User: The target is a type II toxin-antitoxin system RelE/ParE family toxin from Polaromonas sp.: MAGIKPALHSPQASVDIENTIDYYLVEAPHMVEHFVDALENAIAHIQRSPGTGSPRYAVELNIPGLQFWTLANFPFSLFYMEHDDHLWVVRLVHMSRDIPPSLQAGVV

The starting binder is a nanobody: QVQLVESGGGLVQVGGSLRLSCVVSGSTIDGNLMGWYRQAPGKRREMVADIMYNGGAYYAGSVKGRFTISRDNAKKTSYLQMNNVKPEDTGVYYCRLLDPGPYWGQGTQVTVSS

Predicted starting complex, target first:
């Protein structure tokens, strides 16, 4: 099997995901299944092709190796870093919001 | 301040067609999910259709195949094409914006007559 790395979530990313699910549960329950599917597909993609994410914010935030991948049909991006033995999912960020200053904390 | 303004409501005969429009103003924020909800007299407000910024559309079972939602992102506008309308489609139709939001329009009346 090709060297597919497990995806691990920062505590902040886990909270981001939970908050997004809760938002849809209240406001558009019919979208929850679709969001979960898009998230799982995005995680599978970065596991298969970790180098295809955008490095757009890596220099601006001074976080070398930071990449992001946008969920299909949803305005959320997975921010992640590739480590030697795993992918580290740093945050899930809504594209219409400013990139949170706490991204630095999530990279640990 | 975000405002949503619906238009295109009115009287339509059973089996006929009507097109609703919703324009978003007062915001620089692109809404990811634009939708149409409706409320018939004595009933709860229900989802009719939602459309993602990227064009993915979702429909209530009662309107699937008859209604089509679309959007023009440059005009910040969503459209609901209502075809083959039925008496149960009568109600006030509300535009909604989500991600961000929720924001609601004030509604436009659709009345289906025989």
């Amino acid at each position: 099997m090709a060297g597919i790395k497990p995806a691990l979530h920062s505590p902040q990313a886990s909270v981001d995901i939970e908050n997004t699910i809760d938002y849809y549960l209240v406001e558009a329950p019919h979208m929850v299944e679709h969001f979960v599917d898009a998230l799982e597909n995005a995680i599978a993609h970065i596991q298969r092709s970790p180098g295809t994410g955008s490095p757009r914010y890596a220099v601006e935030l001074n976080i070398p190796g930071l990449q992001f991948w946008t969920l299909a049909n949803f305005p959320f991006s997975l921010f992640y870093m590739e480590h030697d033995d795993h992918l580290w999912v740093v945050r899930l960020v809504h594209m219409s919001r400013d990139i949170p200053p706490s991204l630095q904390a999530g990279v640990v | 301040q975000v405002q949503l303004v619906e238009s295109g409501g009115g009287l339509v005969q059973v089996g006929g067609s009507l097109r609703l429009s919703c324009v978003v103003s007062g915001s620089t924020i692109d809404g990811n999910l634009m939708g149409w909800y409706r409320q018939a007299p004595g009933k709860r407000r229900e989802m009719v259709a939602d459309i993602m910024y990227n064009g993915g559309a979702y429909y209530a079972g009662s309107v699937k195949g008859r209604f089509t939602i679309s959007r023009d992102n440059a005009k910040k506008t969503s459209y609901l094409q209502m075809n083959n309308v039925k008496p149960e489609d009568t109600g006030v139709y509300y535009c909604r914006l989500l991600d961000p939001g929720p924001y609601w329009g004030q509604g436009t009346q659709v009345t289906v007559s025989s």

Where do they meet?

Model: Mainly along a helical stretch of the target and its neighbouring loops. The binder's CDR3 lies against target Tyr23, Tyr24 and Glu27 and reaches His94. CDR2 meets His30, Met31, His34, Asn73 and Phe74, while CDR1 touches Met31 and Pro75. Numbering runs sequentially along each chain, without an antibody scheme. All structures and binding effects here, however plausible, are computed rather than measured.

User: Is a binder with tyrosine in place of Asp50 and glutamate in place of Leu98 a downgrade from the starting design?

Model: Yes, a large predicted downgrade. Asp50 hydrogen-bonds to target His30, and Leu98 rests against target Tyr23, Tyr24 and Glu27. The variant has no reliable pose, so its contacts are unknown. Tyrosine may crowd His30, and glutamate may repel Glu27.

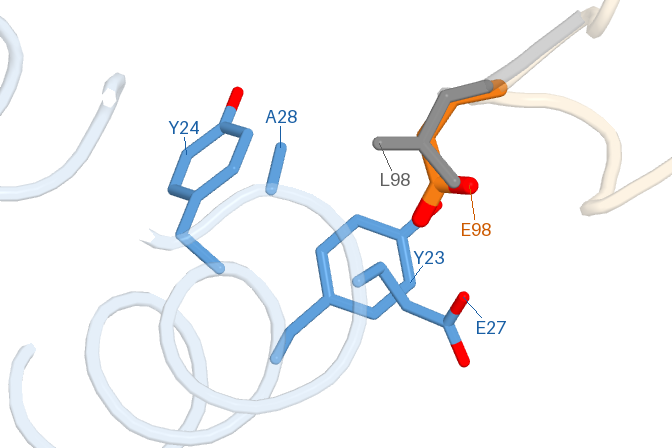
Glutamate in place of Leu98, overlaid on the earlier pose, with the old side chain gray, the new one orange, and target Tyr23, Tyr24, Glu27 and Ala28 blue. These views use one predicted model apiece and draw its polar contacts as dashes; only those that persist from model to model count as bonds in the text.

User: How do asparagine in place of Asp50 and lysine in place of Gly101 compare with the running best?

Model: They probably underperform it by far. No dependable binding arrangement emerges. Asparagine keeps aspartate's shape but lacks its charge, which may matter beside target His30. Gly101 only grazes target Tyr23, and lysine's share of the loss is unclear.

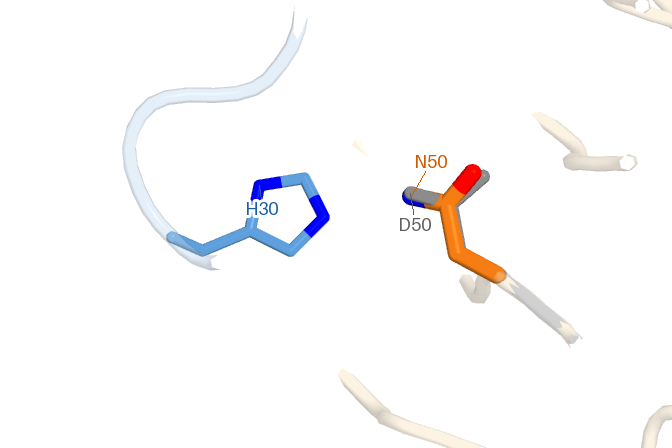
Asparagine in place of Asp50, overlaid on the earlier pose near target His30.

User: Would glutamate in place of Asn32 and isoleucine in place of Met52 strengthen the grip?

Model: No, the predicted grip weakens. Asn32 leans on target Pro75, and Met52 lies against target Met31, Asn73 and Phe74. The new pose is uncertain, but a charge or a shorter, branched side chain could each suit this largely nonpolar patch poorly.

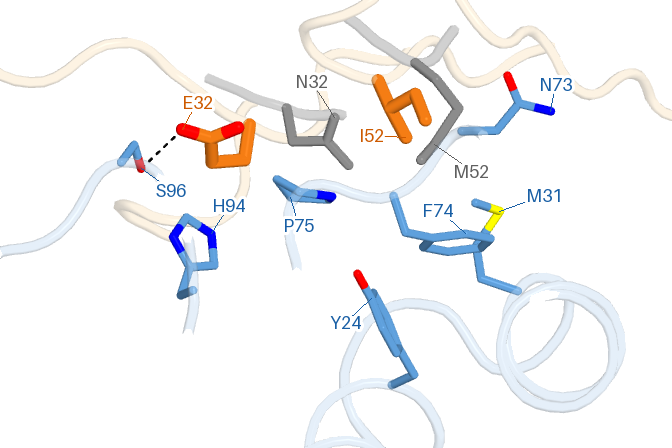
Glutamate in place of Asn32 and isoleucine in place of Met52, with target Met31, Asn73, Phe74 and Pro75.

User: Estimate whether phenylalanine in place of Leu33 and asparagine in place of Arg96 improve, impair or maintain binding.

Model: They likely impair it severely. Leu33 touches target Met31, and Arg96 hydrogen-bonds to the backbone of target Glu27. Without a trustworthy new pose, the cause is a guess: the ring may be too bulky, or asparagine too short.

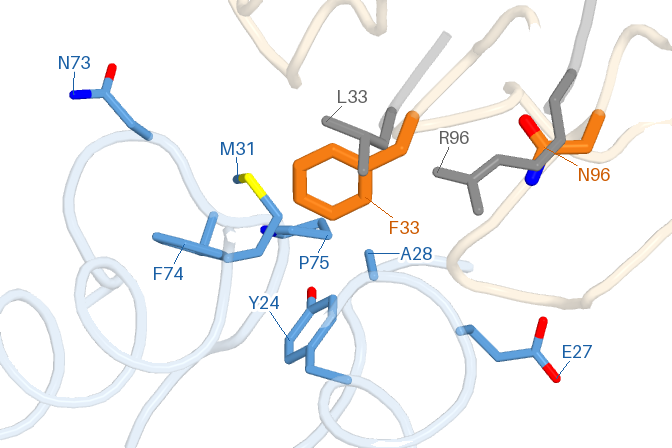
Phenylalanine in place of Leu33 and asparagine in place of Arg96, with target Glu27 and Met31.

User: Suppose tryptophan were in place of Tyr58 and arginine in place of Gly101. Would this be a poorer binder?

Model: No, a better one by prediction, and it becomes the running best. Tryptophan keeps tyrosine's contacts with target Met31 and His34 and adds Asn73 and Phe74, plausibly through its broader ring. Arg101 finds no lasting partner. The pose shifts: binder Arg96 gains a salt bridge to Glu27, and binder Asp30 a backbone hydrogen bond to target Ser96, while binder Asn32 leaves Pro75. Neither mutation can take sole credit.

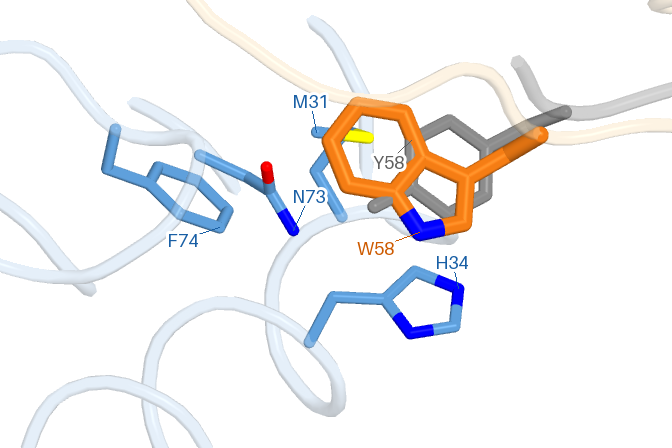
Tryptophan in place of Tyr58, with target Met31, His34, Asn73 and Phe74.

User: Should isoleucine in place of Asn54 and tyrosine in place of Arg96 be considered a downgrade?

Model: Yes, a steep one in the predictions. Asn54 merely brushes the target's Asn73 to Pro75 loop, whereas Arg96 holds Glu27 by both backbone and side chain. The variant's placement is unresolved, but tyrosine cannot form that salt bridge, making it the likelier cause.

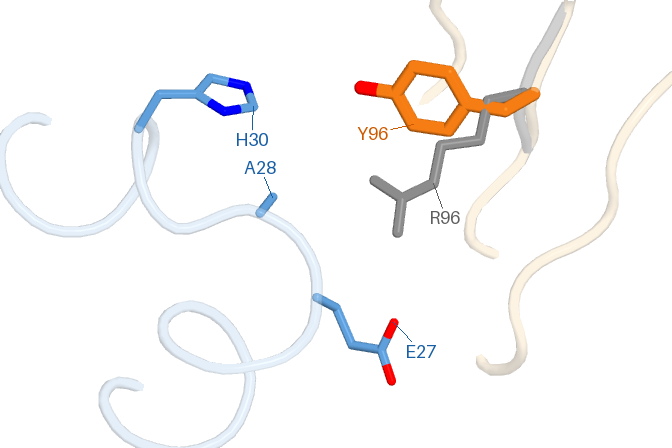
Tyrosine in place of Arg96, overlaid on the earlier pose near target Glu27, Ala28 and His30.

User: Evaluate leucine in place of Asn32 and tyrosine in place of Pro100 against the running best.

Model: This design probably outperforms it by a wide margin, and both mutations carry forward. Leu32 settles on target Pro75, a nonpolar match where asparagine has no stable contact. Pro100 sits against target Tyr23 with a backbone hydrogen bond; Tyr100 instead meets target His94, also bonding through backbone. Replacing proline frees an amide hydrogen and loosens the loop, which may help. As the pose shifts, binder Met52 trades Pro75 for Met31 and His34, and Trp58 reaches His30 as binder Met47 leaves it.

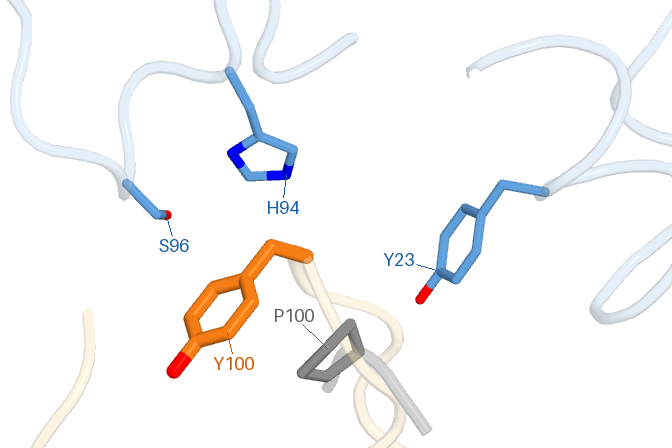
Tyrosine in place of Pro100, with target Tyr23, His94 and Ser96.

User: Would alanine in place of Met52 and isoleucine in place of Leu98 tighten the binder's hold?

Model: No, the modelled hold is far weaker. No clear pose remains. Alanine is too small to span target Met31, His34 and Phe74 as methionine does. Isoleucine branches closer to the backbone than leucine and may fit less well against target Tyr23 and Tyr24.

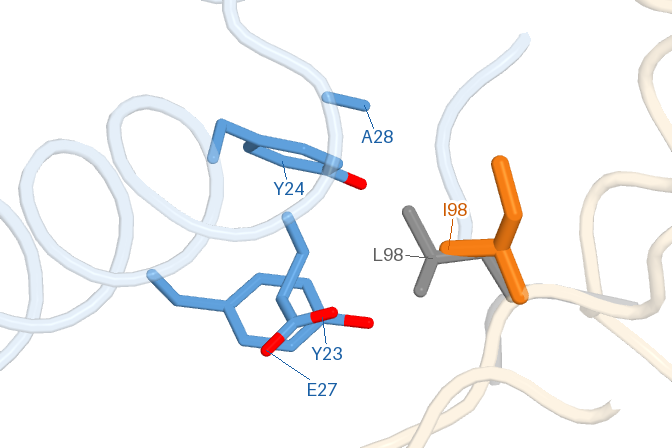
Isoleucine in place of Leu98, with target Tyr23, Tyr24, Glu27 and Ala28.

User: What is the expected effect of tyrosine in place of Gly31 and asparagine in place of Leu32?

Model: They likely impair binding greatly. Tyr31 reaches target Pro75, Met95 and Ser96, where glycine only skims the Pro75 loop. However, the restored Asn32 loses leucine's contact with Pro75, and the pose moves, taking binder Met52 off target Met31 and His34. The added contacts apparently fail to compensate.

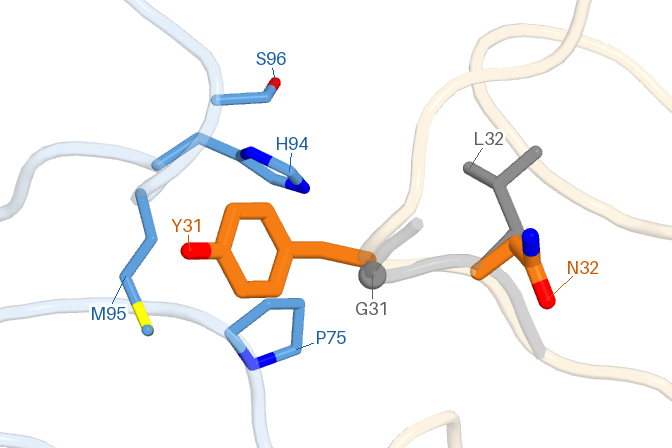
Tyrosine in place of Gly31 and asparagine in place of Leu32, with the old binder overlaid on the new pose near target Pro75, Met95 and Ser96.

User: With serine in place of Tyr100 and isoleucine in place of Arg101, would the binder be poorer?

Model: Yes, it is predicted to be poorer. Serine preserves both the contact and the backbone hydrogen bond with target His94, though it offers less surface. Arg101 has a backbone hydrogen bond to target Tyr23 in the running best, whereas isoleucine hardly reaches that residue. Binder Pro102 also leaves Glu27, suggesting that this end of CDR3 loosens.

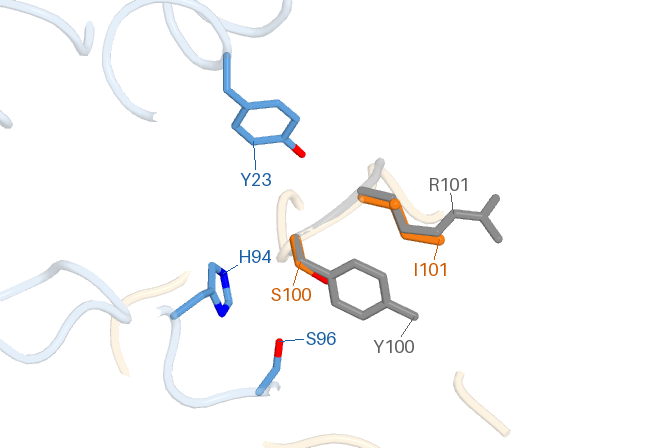
Serine in place of Tyr100 and isoleucine in place of Arg101, with target Tyr23, His94 and Ser96.

User: Are valine in place of Leu98 and glutamine in place of Tyr100 a downgrade?

Model: Yes, a major computed downgrade. The complex has no convincing arrangement. Valine may fall short of the target tyrosines that leucine touches, and glutamine offers no ring to lay against target His94. Their effects cannot be separated.

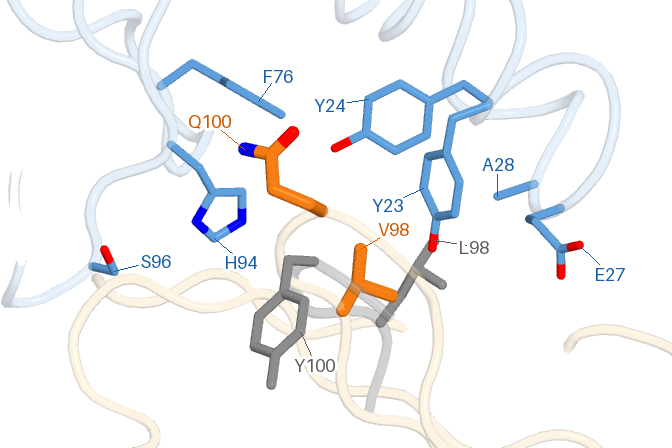
Valine in place of Leu98 and glutamine in place of Tyr100, with target Tyr23, Tyr24, Glu27 and His94.

User: Assess proline in place of Gly31 and isoleucine in place of Asp50 against the running best.

Model: They probably underperform it. The binder adopts a different pose, with Ile50 against target Val36 and Pro31 lacking any consistent contact. Isoleucine cannot make aspartate's hydrogen bond to target His30, which may help orient the binder, though proline could also distort CDR1.

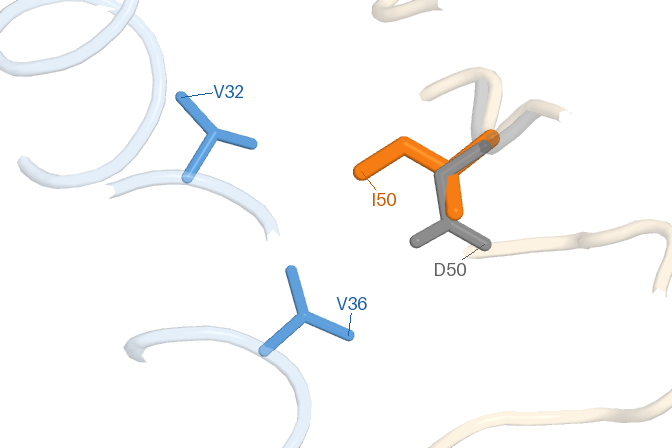
Isoleucine in place of Asp50, with the old binder overlaid on the new pose near target Val32 and Val36.

User: Would glutamate in place of Asp50 and phenylalanine in place of Tyr100 strengthen binding?

Model: No, predicted binding weakens. Glutamate keeps the charge but loses target His30 and only brushes Glu27 and Ala28, so length seems to matter too. Phe100 still lies on target His94 but lacks the backbone hydrogen bond. The missing hydroxyl does not directly explain that loss.

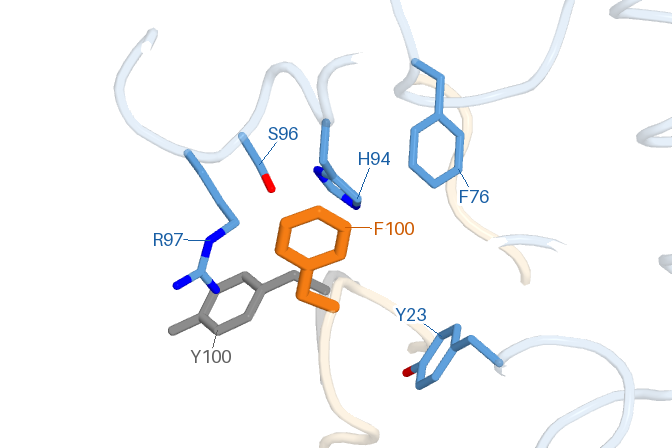
Phenylalanine in place of Tyr100, with target Tyr23, His94 and Ser96.

User: Do lysine in place of Leu98 and asparagine in place of Asp99 improve, impair or maintain binding?

Model: They likely impair it sharply. The variant cannot be placed with confidence. Lysine might seem suited to target Glu27, but it gives up leucine's compact, nonpolar shape. Asp99 hydrogen-bonds to target Ser96 and, through backbone, to Tyr23; neutral asparagine may support that arrangement less well.

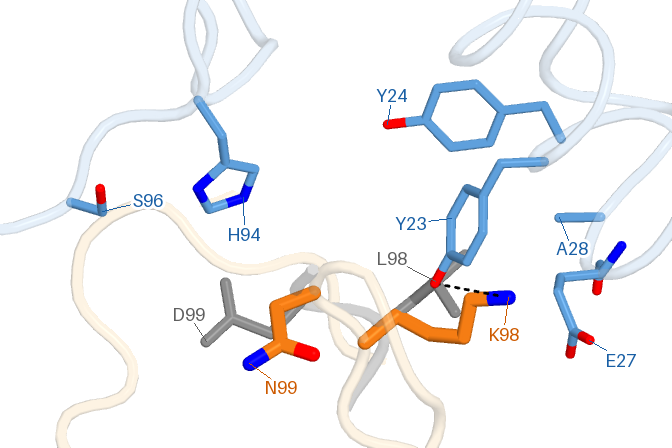
Lysine in place of Leu98 and asparagine in place of Asp99, with target Tyr23, Tyr24, Glu27 and Ser96.

User: Suppose isoleucine were in place of Gly31 and alanine in place of Leu98. Would binding be poorer?

Model: Yes, it is expected to be much poorer. The pose is again unreliable. Alanine removes most of the side chain that meets target Tyr23, Tyr24 and Glu27, and isoleucine may restrict a CDR1 backbone that glycine leaves flexible.

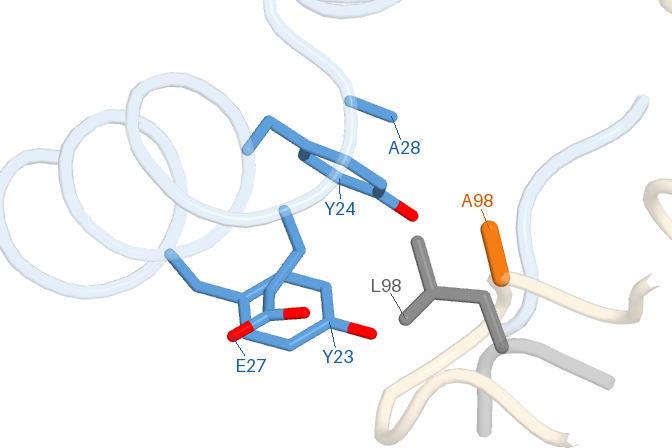
Alanine in place of Leu98, with target Tyr23, Tyr24, Glu27 and Ala28.

User: Would methionine in place of Gly31 and histidine in place of Pro102 count as a downgrade?

Model: Yes, the predicted drop is large. No well-defined pose results. Pro102 rests on target Glu27 and may brace CDR3, which histidine would do less well. Methionine adds bulk near the target's Pro75 loop. Either could be responsible.

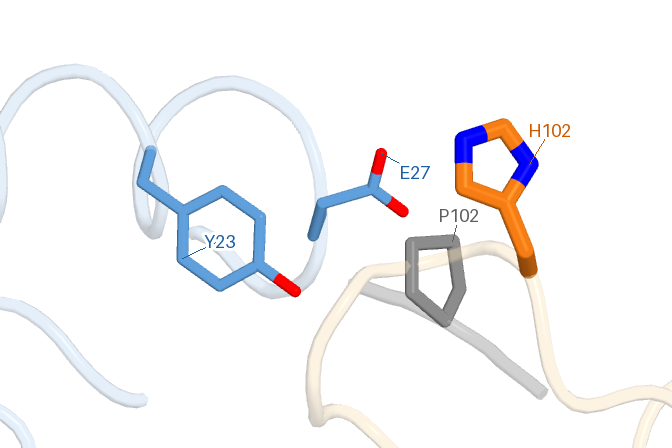
Histidine in place of Pro102, overlaid on the earlier pose near target Tyr23 and Glu27.

User: Which design is best overall?

Model: The one carrying Leu32, Trp58, Tyr100 and Arg101, which is predicted to bind far better than the start and has a confidently modelled interface: QVQLVESGGGLVQVGGSLRLSCVVSGSTIDGLLMGWYRQAPGKRREMVADIMYNGGAWYAGSVKGRFTISRDNAKKTSYLQMNNVKPEDTGVYYCRLLDYRPYWGQGTQVTVSS

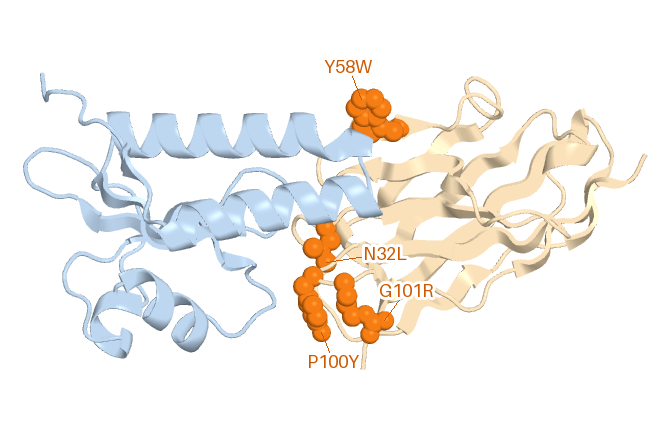
The final complex, with the target pale blue, the binder pale orange, and side chains that differ from the start as orange spheres.

User: What does this target want from a binder?

Model: The predictions favor nonpolar packing framed by well-placed polar bonds, although paired mutations make each position's role an inference.

In CDR3, they favor leucine at binder position 98 against target Tyr23, Tyr24 and Glu27, with Arg96 forming a salt bridge to Glu27 and Pro102 resting on it. Asp99 bonds to target Ser96, Tyr100 meets His94, and Asp99 and Arg101 hold Tyr23 through backbone bonds.

In CDR2, they favor a short acid, Asp50, at target His30, a flexible Met52 across Met31, His34 and Phe74, and a broad ring, Trp58, over His30 and His34. In CDR1, they favor leucines at 32 and 33 against target Pro75 and Met31, beside a small Gly31.

They disfavor removing the charge at binder position 96, altering the charge or length at 50, shortening 52, or enlarging 31. Every design that replaces Leu98 is predicted to fare far worse, even with a similar nonpolar side chain.